# Mutating an antibody against fatty acid binding protein 7

The target is brain fatty acid binding protein 7b from Characoidei: MDALCGSWKMVKSENVDDYLKALGHDDELRQIGNIVKPMITISQDGDTVVVKTETSVKSSESSFILGQELDHTTIDNRNCKSVVYVDEGQLVHVQKWDGNVTTITREVKDGQMIVTLTFEDAVAVCAYDRV

The starting antibody Fv, heavy and light chains: VH: EVQLVESGGGLIQPGGSLRLSCAASGFIFSLSWMSWVRQAPGKGLEWVSVIQSSGKTDYADSVKGRFTISRDNSKNTLYLQMNSLRAEDTAVYYCARELFDFFSYWGQGTLVTVSS VL: DIQMTQSPSSVSASVGDRVTITCRASQGDDAYTAWYQQKPGKAPKLLIYANTIPSSGVPSRFSGSGSGTDFTLTISSLQPEDFATYYCQQDYGTPETTFGPGTKVDIK

The target site includes helical Glu28, Leu29, Gln31 and Ile32, loops around Asp26 and Val57, and strand residues Asn77 to Asn79. Numbering is sequential along each chain, not by an antibody scheme. All structures and binding outcomes here are computed, not measured.

## Step 1

Problem: Does methionine in place of light-chain Ser55 weaken or strengthen binding?

Solution: It greatly weakens predicted binding. This CDR-L2 serine hydrogen-bonds to target Glu28, whereas the mutant cannot be placed reliably. Methionine may be too bulky for this polar spot.

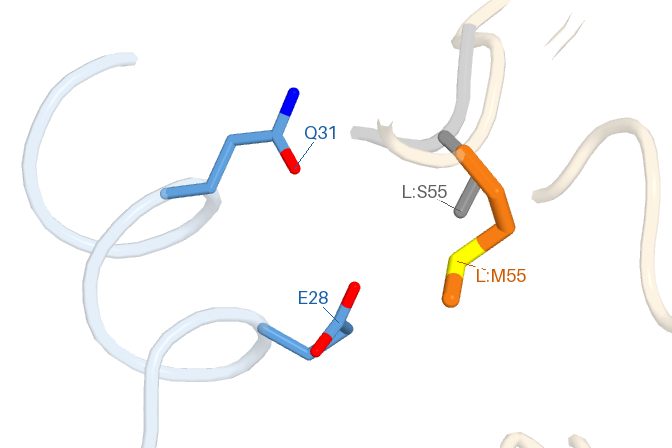
Methionine (orange) in place of light-chain Ser55 (gray), with target Glu28 and Gln31 (blue). The close-ups each come from a single predicted structure, whose polar contacts are dashed; the description keeps to bonds found in a majority of the models.

## Step 2

Problem: Is phenylalanine in place of light-chain Tyr49 worth making for tighter binding?

Solution: No, it is predicted to bind far worse. The framework tyrosine rests against target Ile32 and Val57. Those contacts do not explain why losing a hydroxyl matters, and the mutant's pose is uncertain.

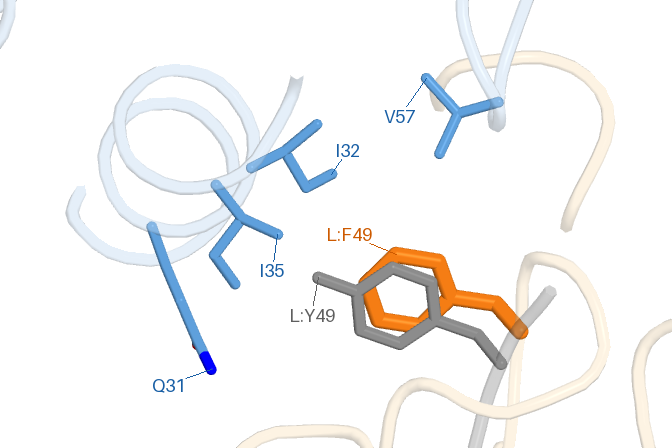
Phenylalanine in place of light-chain Tyr49, near target Gln31, Ile32 and Val57.

## Step 3

Problem: What does phenylalanine in place of heavy-chain Leu31 do to affinity?

Solution: It raises predicted affinity and is carried forward. This CDR-H1 position keeps its backbone hydrogen bond to target Asn77 and its contact with Arg78, and now also meets His25 and Trp97. The broader ring probably fills the space better.

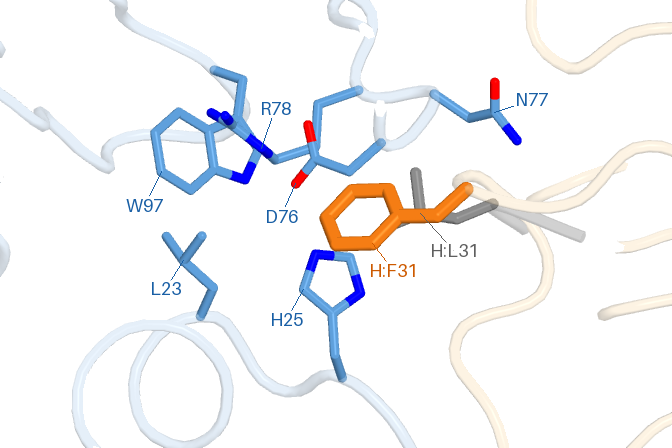
Phenylalanine in place of heavy-chain Leu31, among target His25, Asn77, Arg78 and Trp97.

## Step 4

Problem: Does alanine in place of heavy-chain Tyr105 strengthen binding?

Solution: No, modelled binding roughly matches the best design so far, and tyrosine stays. Its CDR-H3 hydrogen bond and packing with target Asp26 disappear. Meanwhile, target Glu28 trades light-chain Ser55 for heavy-chain Arg97 and Ser104, which may compensate.

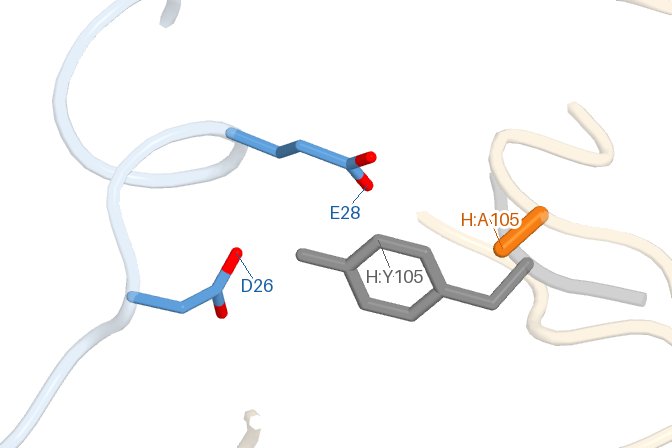
Alanine in place of heavy-chain Tyr105, near target Asp26 and Glu28.

## Step 5

Problem: Briefly, how does aspartate in place of heavy-chain Ser53 affect binding?

Solution: It severely impairs predicted binding. The CDR-H2 serine hydrogen-bonds to the backbone of target Asn77 and, through its own backbone, to Asn79. No dependable pose emerges with aspartate, perhaps because its charged side chain cannot donate a hydrogen bond.

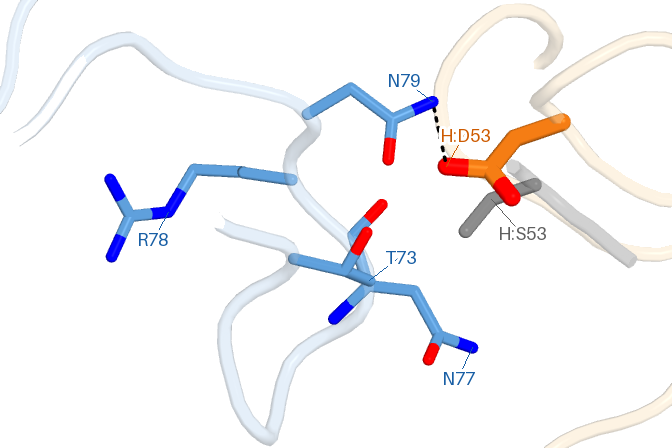
Aspartate in place of heavy-chain Ser53, beside target Asn77 and Asn79.

## Step 6

Problem: Does valine in place of heavy-chain Phe100 weaken or strengthen binding?

Solution: It sharply weakens computed binding. The CDR-H3 ring lies against target Ile32, Val57 and Lys58. Valine is also nonpolar but probably too short to span that patch, although its placement is unresolved.

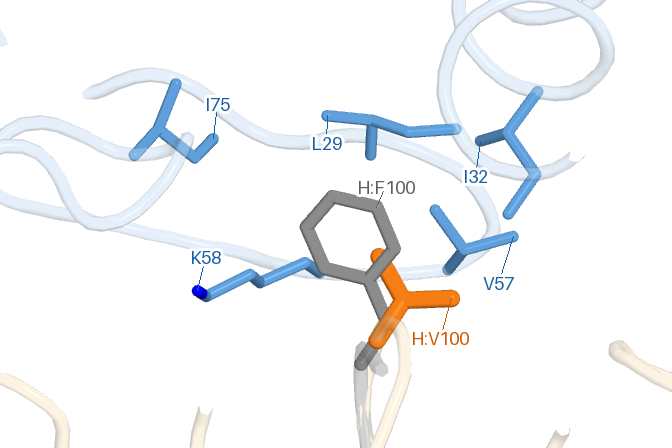
Valine in place of heavy-chain Phe100, facing target Ile32, Val57 and Lys58.

## Step 7

Problem: Is lysine in place of heavy-chain Phe31, with tyrosine in place of heavy-chain Trp33, worth making?

Solution: No, expected binding is far worse. In CDR-H1, the phenylalanine contacts target His25, Arg78 and Trp97, while the tryptophan hydrogen-bonds to Asn77. The mutant complex is uncertain, and this step cannot separate the two mutations.

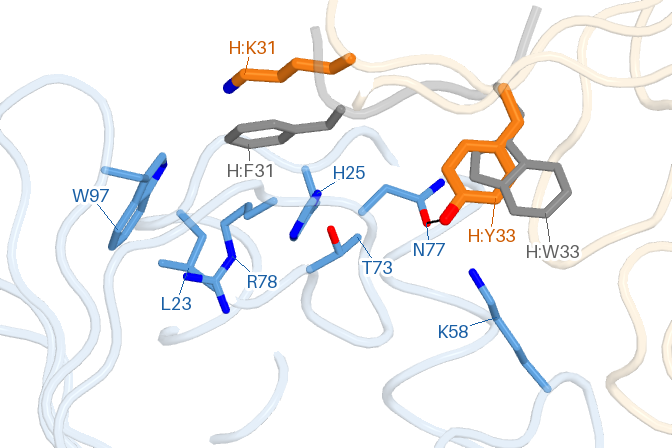
Lysine and tyrosine in place of heavy-chain Phe31 and Trp33, near target His25, Asn77, Arg78 and Trp97.

## Step 8

Problem: What do tyrosines in place of heavy-chain Ser53 and light-chain Ser56 do to affinity?

Solution: They lower predicted affinity. The CDR-H2 tyrosine touches target Thr73, Asn77 and Asn79 but loses serine's hydrogen bonds. The CDR-L2 tyrosine adds packing against target Asp27, Glu28 and Gln31, while heavy-chain Phe31 loses target Trp97. The extra packing apparently cannot repay these losses, though neither mutation is isolated.

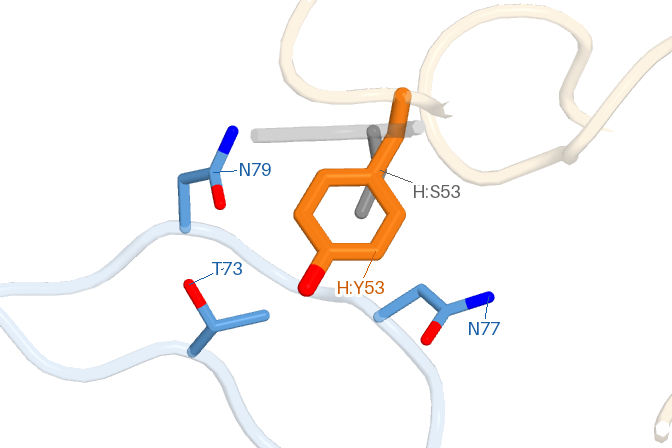
Tyrosine in place of heavy-chain Ser53, beside target Thr73, Asn77 and Asn79.

## Step 9

Problem: Does serine in place of heavy-chain Ile28 strengthen binding?

Solution: No, modelled binding becomes much weaker. The CDR-H1 isoleucine sits against target Gly24, and serine gives no trustworthy pose. It may lack the bulk to cover this stretch of backbone.

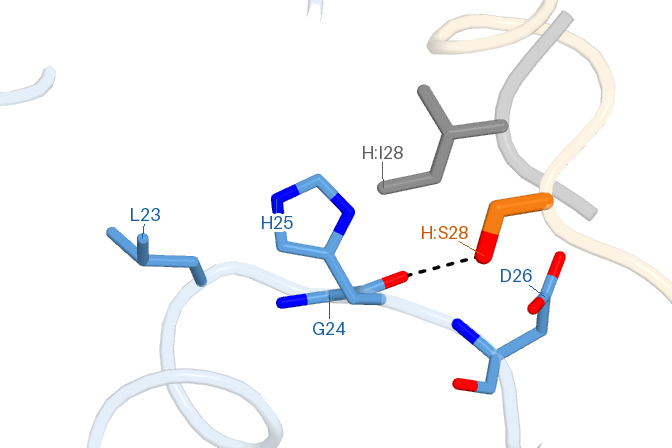
Serine in place of heavy-chain Ile28, near target Gly24 and His25.

## Step 10

Problem: Briefly, how does histidine in place of heavy-chain Trp33 affect binding?

Solution: It has little predicted effect and is not kept. A hydrogen bond to target Asn77 gives way to packing. Heavy-chain Tyr105 loses target Asp26, while light-chain Tyr32 gains a hydrogen bond to the backbone of target Thr55. The large ring seems dispensable.

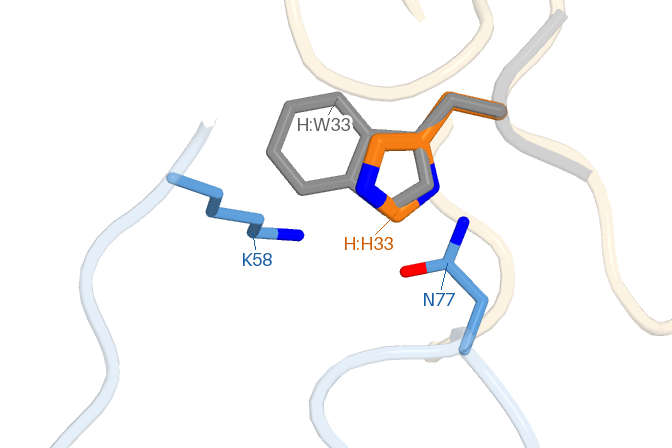
Histidine in place of heavy-chain Trp33, near target Lys58 and Asn77.

## Step 11

Problem: Do aspartate in place of heavy-chain Trp33 and asparagine in place of heavy-chain Ser54 weaken or strengthen binding?

Solution: Together they strengthen predicted binding, and both join the best design so far. Aspartate hydrogen-bonds to target Asn77, as tryptophan does. In CDR-H2, asparagine, like serine, only grazes target Thr73 and Asn79. These contacts neither explain the gain nor show which mutation supplies it.

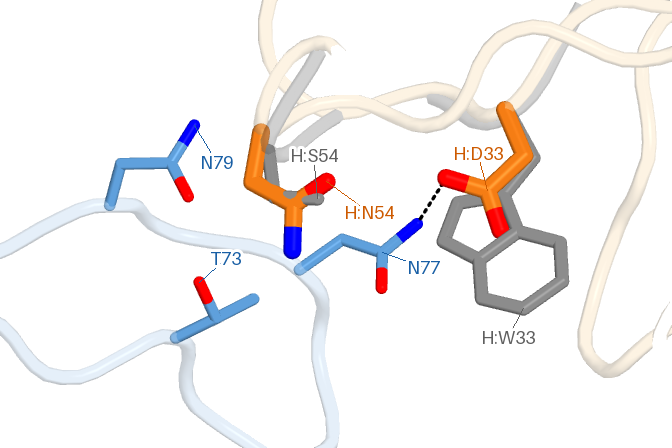
Aspartate and asparagine in place of heavy-chain Trp33 and Ser54, near target Thr73, Asn77 and Asn79.

## Step 12

Problem: Is tyrosine in place of heavy-chain Phe100 worth making?

Solution: No, it is expected to bind worse. Both rings meet target Ile32, Val57 and Lys58, so the contacts leave this unexplained. Burying a hydroxyl in a largely nonpolar patch may be costly.

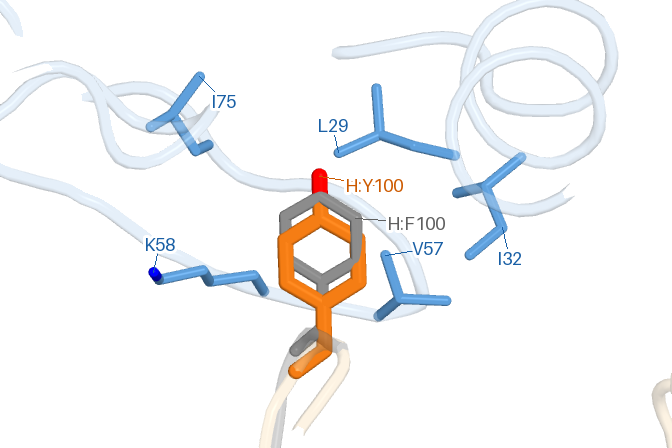
Tyrosine in place of heavy-chain Phe100, facing target Ile32, Val57 and Lys58.

## Step 13

Problem: What does lysine in place of heavy-chain Phe31 do to affinity on its own?

Solution: It lowers computed affinity steeply. The ring's fit against target His25, Arg78 and Trp97 gives way to an uncertain pose. Lysine plausibly sacrifices aromatic packing and repels the arginine, which could also account for step 7.

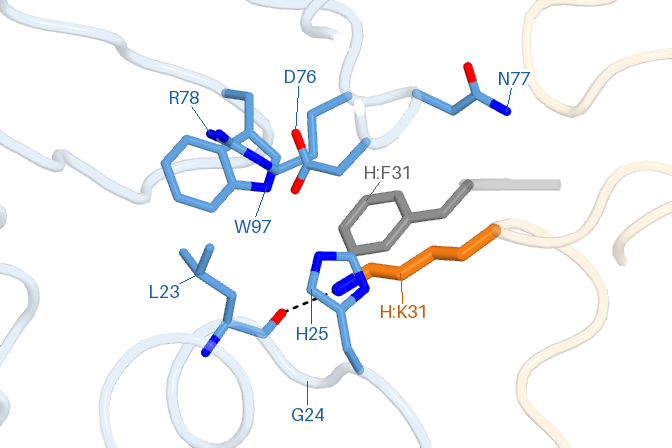
Lysine in place of heavy-chain Phe31, among target His25, Arg78 and Trp97.

## Step 14

Problem: Does asparagine in place of heavy-chain Arg97 strengthen binding?

Solution: No, predicted binding gets weaker. The CDR-H3 arginine forms a salt bridge with target Asp26, whereas the shorter, neutral asparagine makes no lasting contact. A new hydrogen bond between light-chain Tyr49 and target Gln31 apparently cannot compensate.

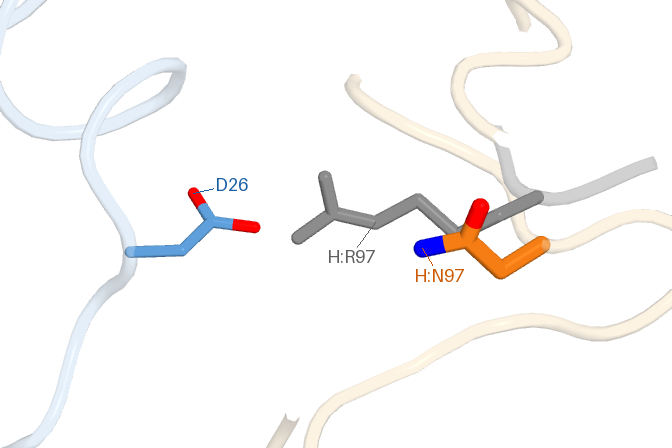
Asparagine in place of heavy-chain Arg97, near target Asp26.

## Step 15

Problem: Briefly, how does asparagine in place of heavy-chain Phe100 affect binding?

Solution: It greatly impairs modelled binding. Asparagine still reaches target Val57 and Lys58 but misses Ile32, and light-chain Ser56 loses its backbone hydrogen bond to target Glu28. Alongside valine and tyrosine, this suggests the position needs both size and nonpolar character.

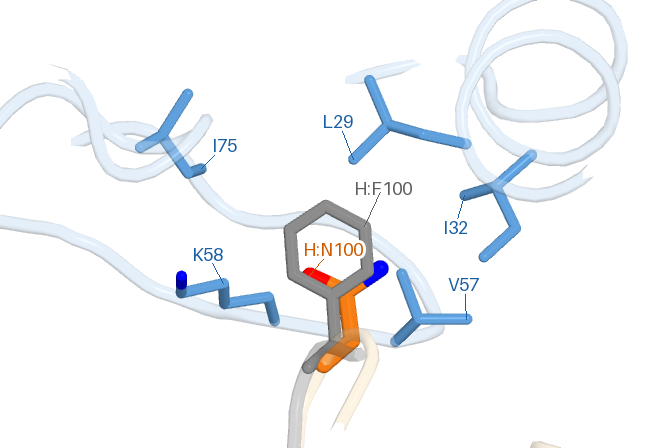
Asparagine in place of heavy-chain Phe100, facing target Ile32, Val57 and Lys58.

## Step 16

Problem: Does threonine in place of heavy-chain Ile28 weaken or strengthen binding?

Solution: It strengthens predicted binding and is kept. Packing against target Gly24 becomes a hydrogen bond to its backbone, while heavy-chain Phe27 and Phe31 gain contact with target Asp26 and Gly24, respectively. Since serine also has a hydroxyl, threonine's isoleucine-like branching probably matters too.

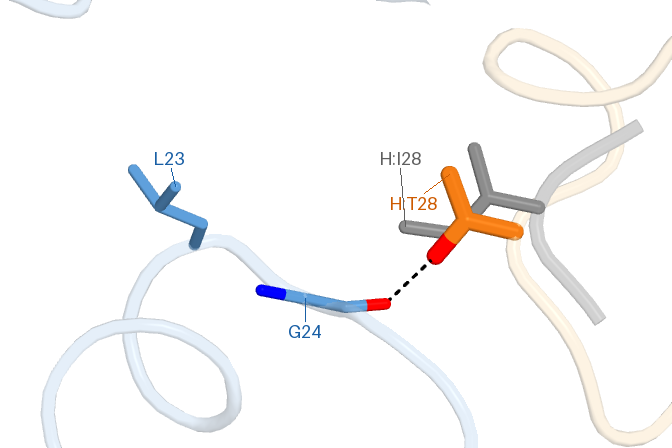
Threonine in place of heavy-chain Ile28, beside target Leu23 and Gly24.

## Step 17

Problem: Is threonine in place of heavy-chain Ser53, with leucine in place of light-chain Pro54, worth making?

Solution: Probably not; computed binding looks unchanged, and neither is kept. Threonine retains hydrogen bonds to target Asn77 and Asn79 but loses the one to Asn77's backbone. In CDR-L2, where proline now has no stable contact, leucine's backbone hydrogen-bonds to target Gln31. The effects may cancel.

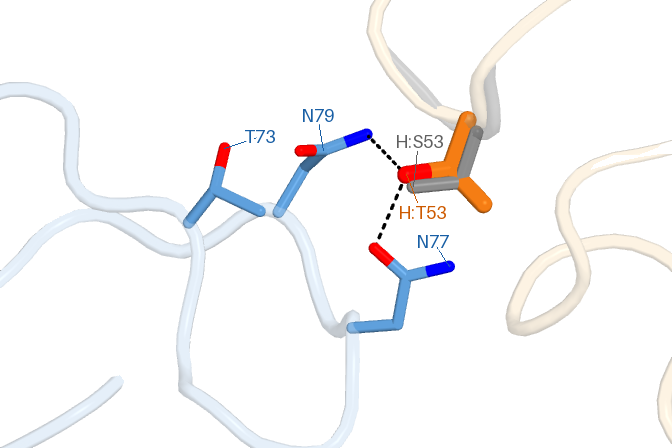
Threonine in place of heavy-chain Ser53, beside target Thr73, Asn77 and Asn79.

## The resulting design

The best design overall comes from step 16: VH: EVQLVESGGGLIQPGGSLRLSCAASGFTFSFSDMSWVRQAPGKGLEWVSVIQSNGKTDYADSVKGRFTISRDNSKNTLYLQMNSLRAEDTAVYYCARELFDFFSYWGQGTLVTVSS VL: DIQMTQSPSSVSASVGDRVTITCRASQGDDAYTAWYQQKPGKAPKLLIYANTIPSSGVPSRFSGSGSGTDFTLTISSLQPEDFATYYCQQDYGTPETTFGPGTKVDIK

It carries heavy-chain Thr28, Phe31, Asp33 and Asn54. Its interface is modelled with confidence, and it is predicted to bind far better than the start.

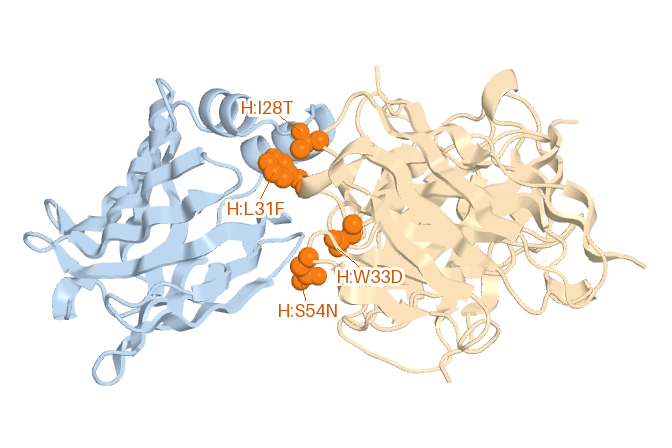
The final complex, with the target pale blue, the antibody pale orange and the mutated side chains as orange spheres.

## What this target wants

The predictions favor two nonpolar rings: heavy-chain Phe31 against target His25, Arg78 and Trp97, and heavy-chain Phe100 against target Ile32, Val57 and Lys58. Heavy-chain Leu99 and light-chain Tyr49 also cover that second patch.

Around them, the predictions favor matched polar groups. Heavy-chain Arg97 supplies a positive charge for target Asp26, and heavy-chain Thr28 offers a branched side chain with a hydroxyl for target Gly24. Heavy-chain Asp33 and Ser53 hydrogen-bond to target Asn77, although the aspartate's benefit is seen only together with heavy-chain Asn54.

They argue against lysine at heavy-chain 31, smaller or more polar residues at heavy-chain 100, serine at heavy-chain 28, aspartate at heavy-chain 53 and losing the salt bridge at heavy-chain 97. Light-chain Tyr49 is best left with its hydroxyl, and light-chain Ser55 small and polar.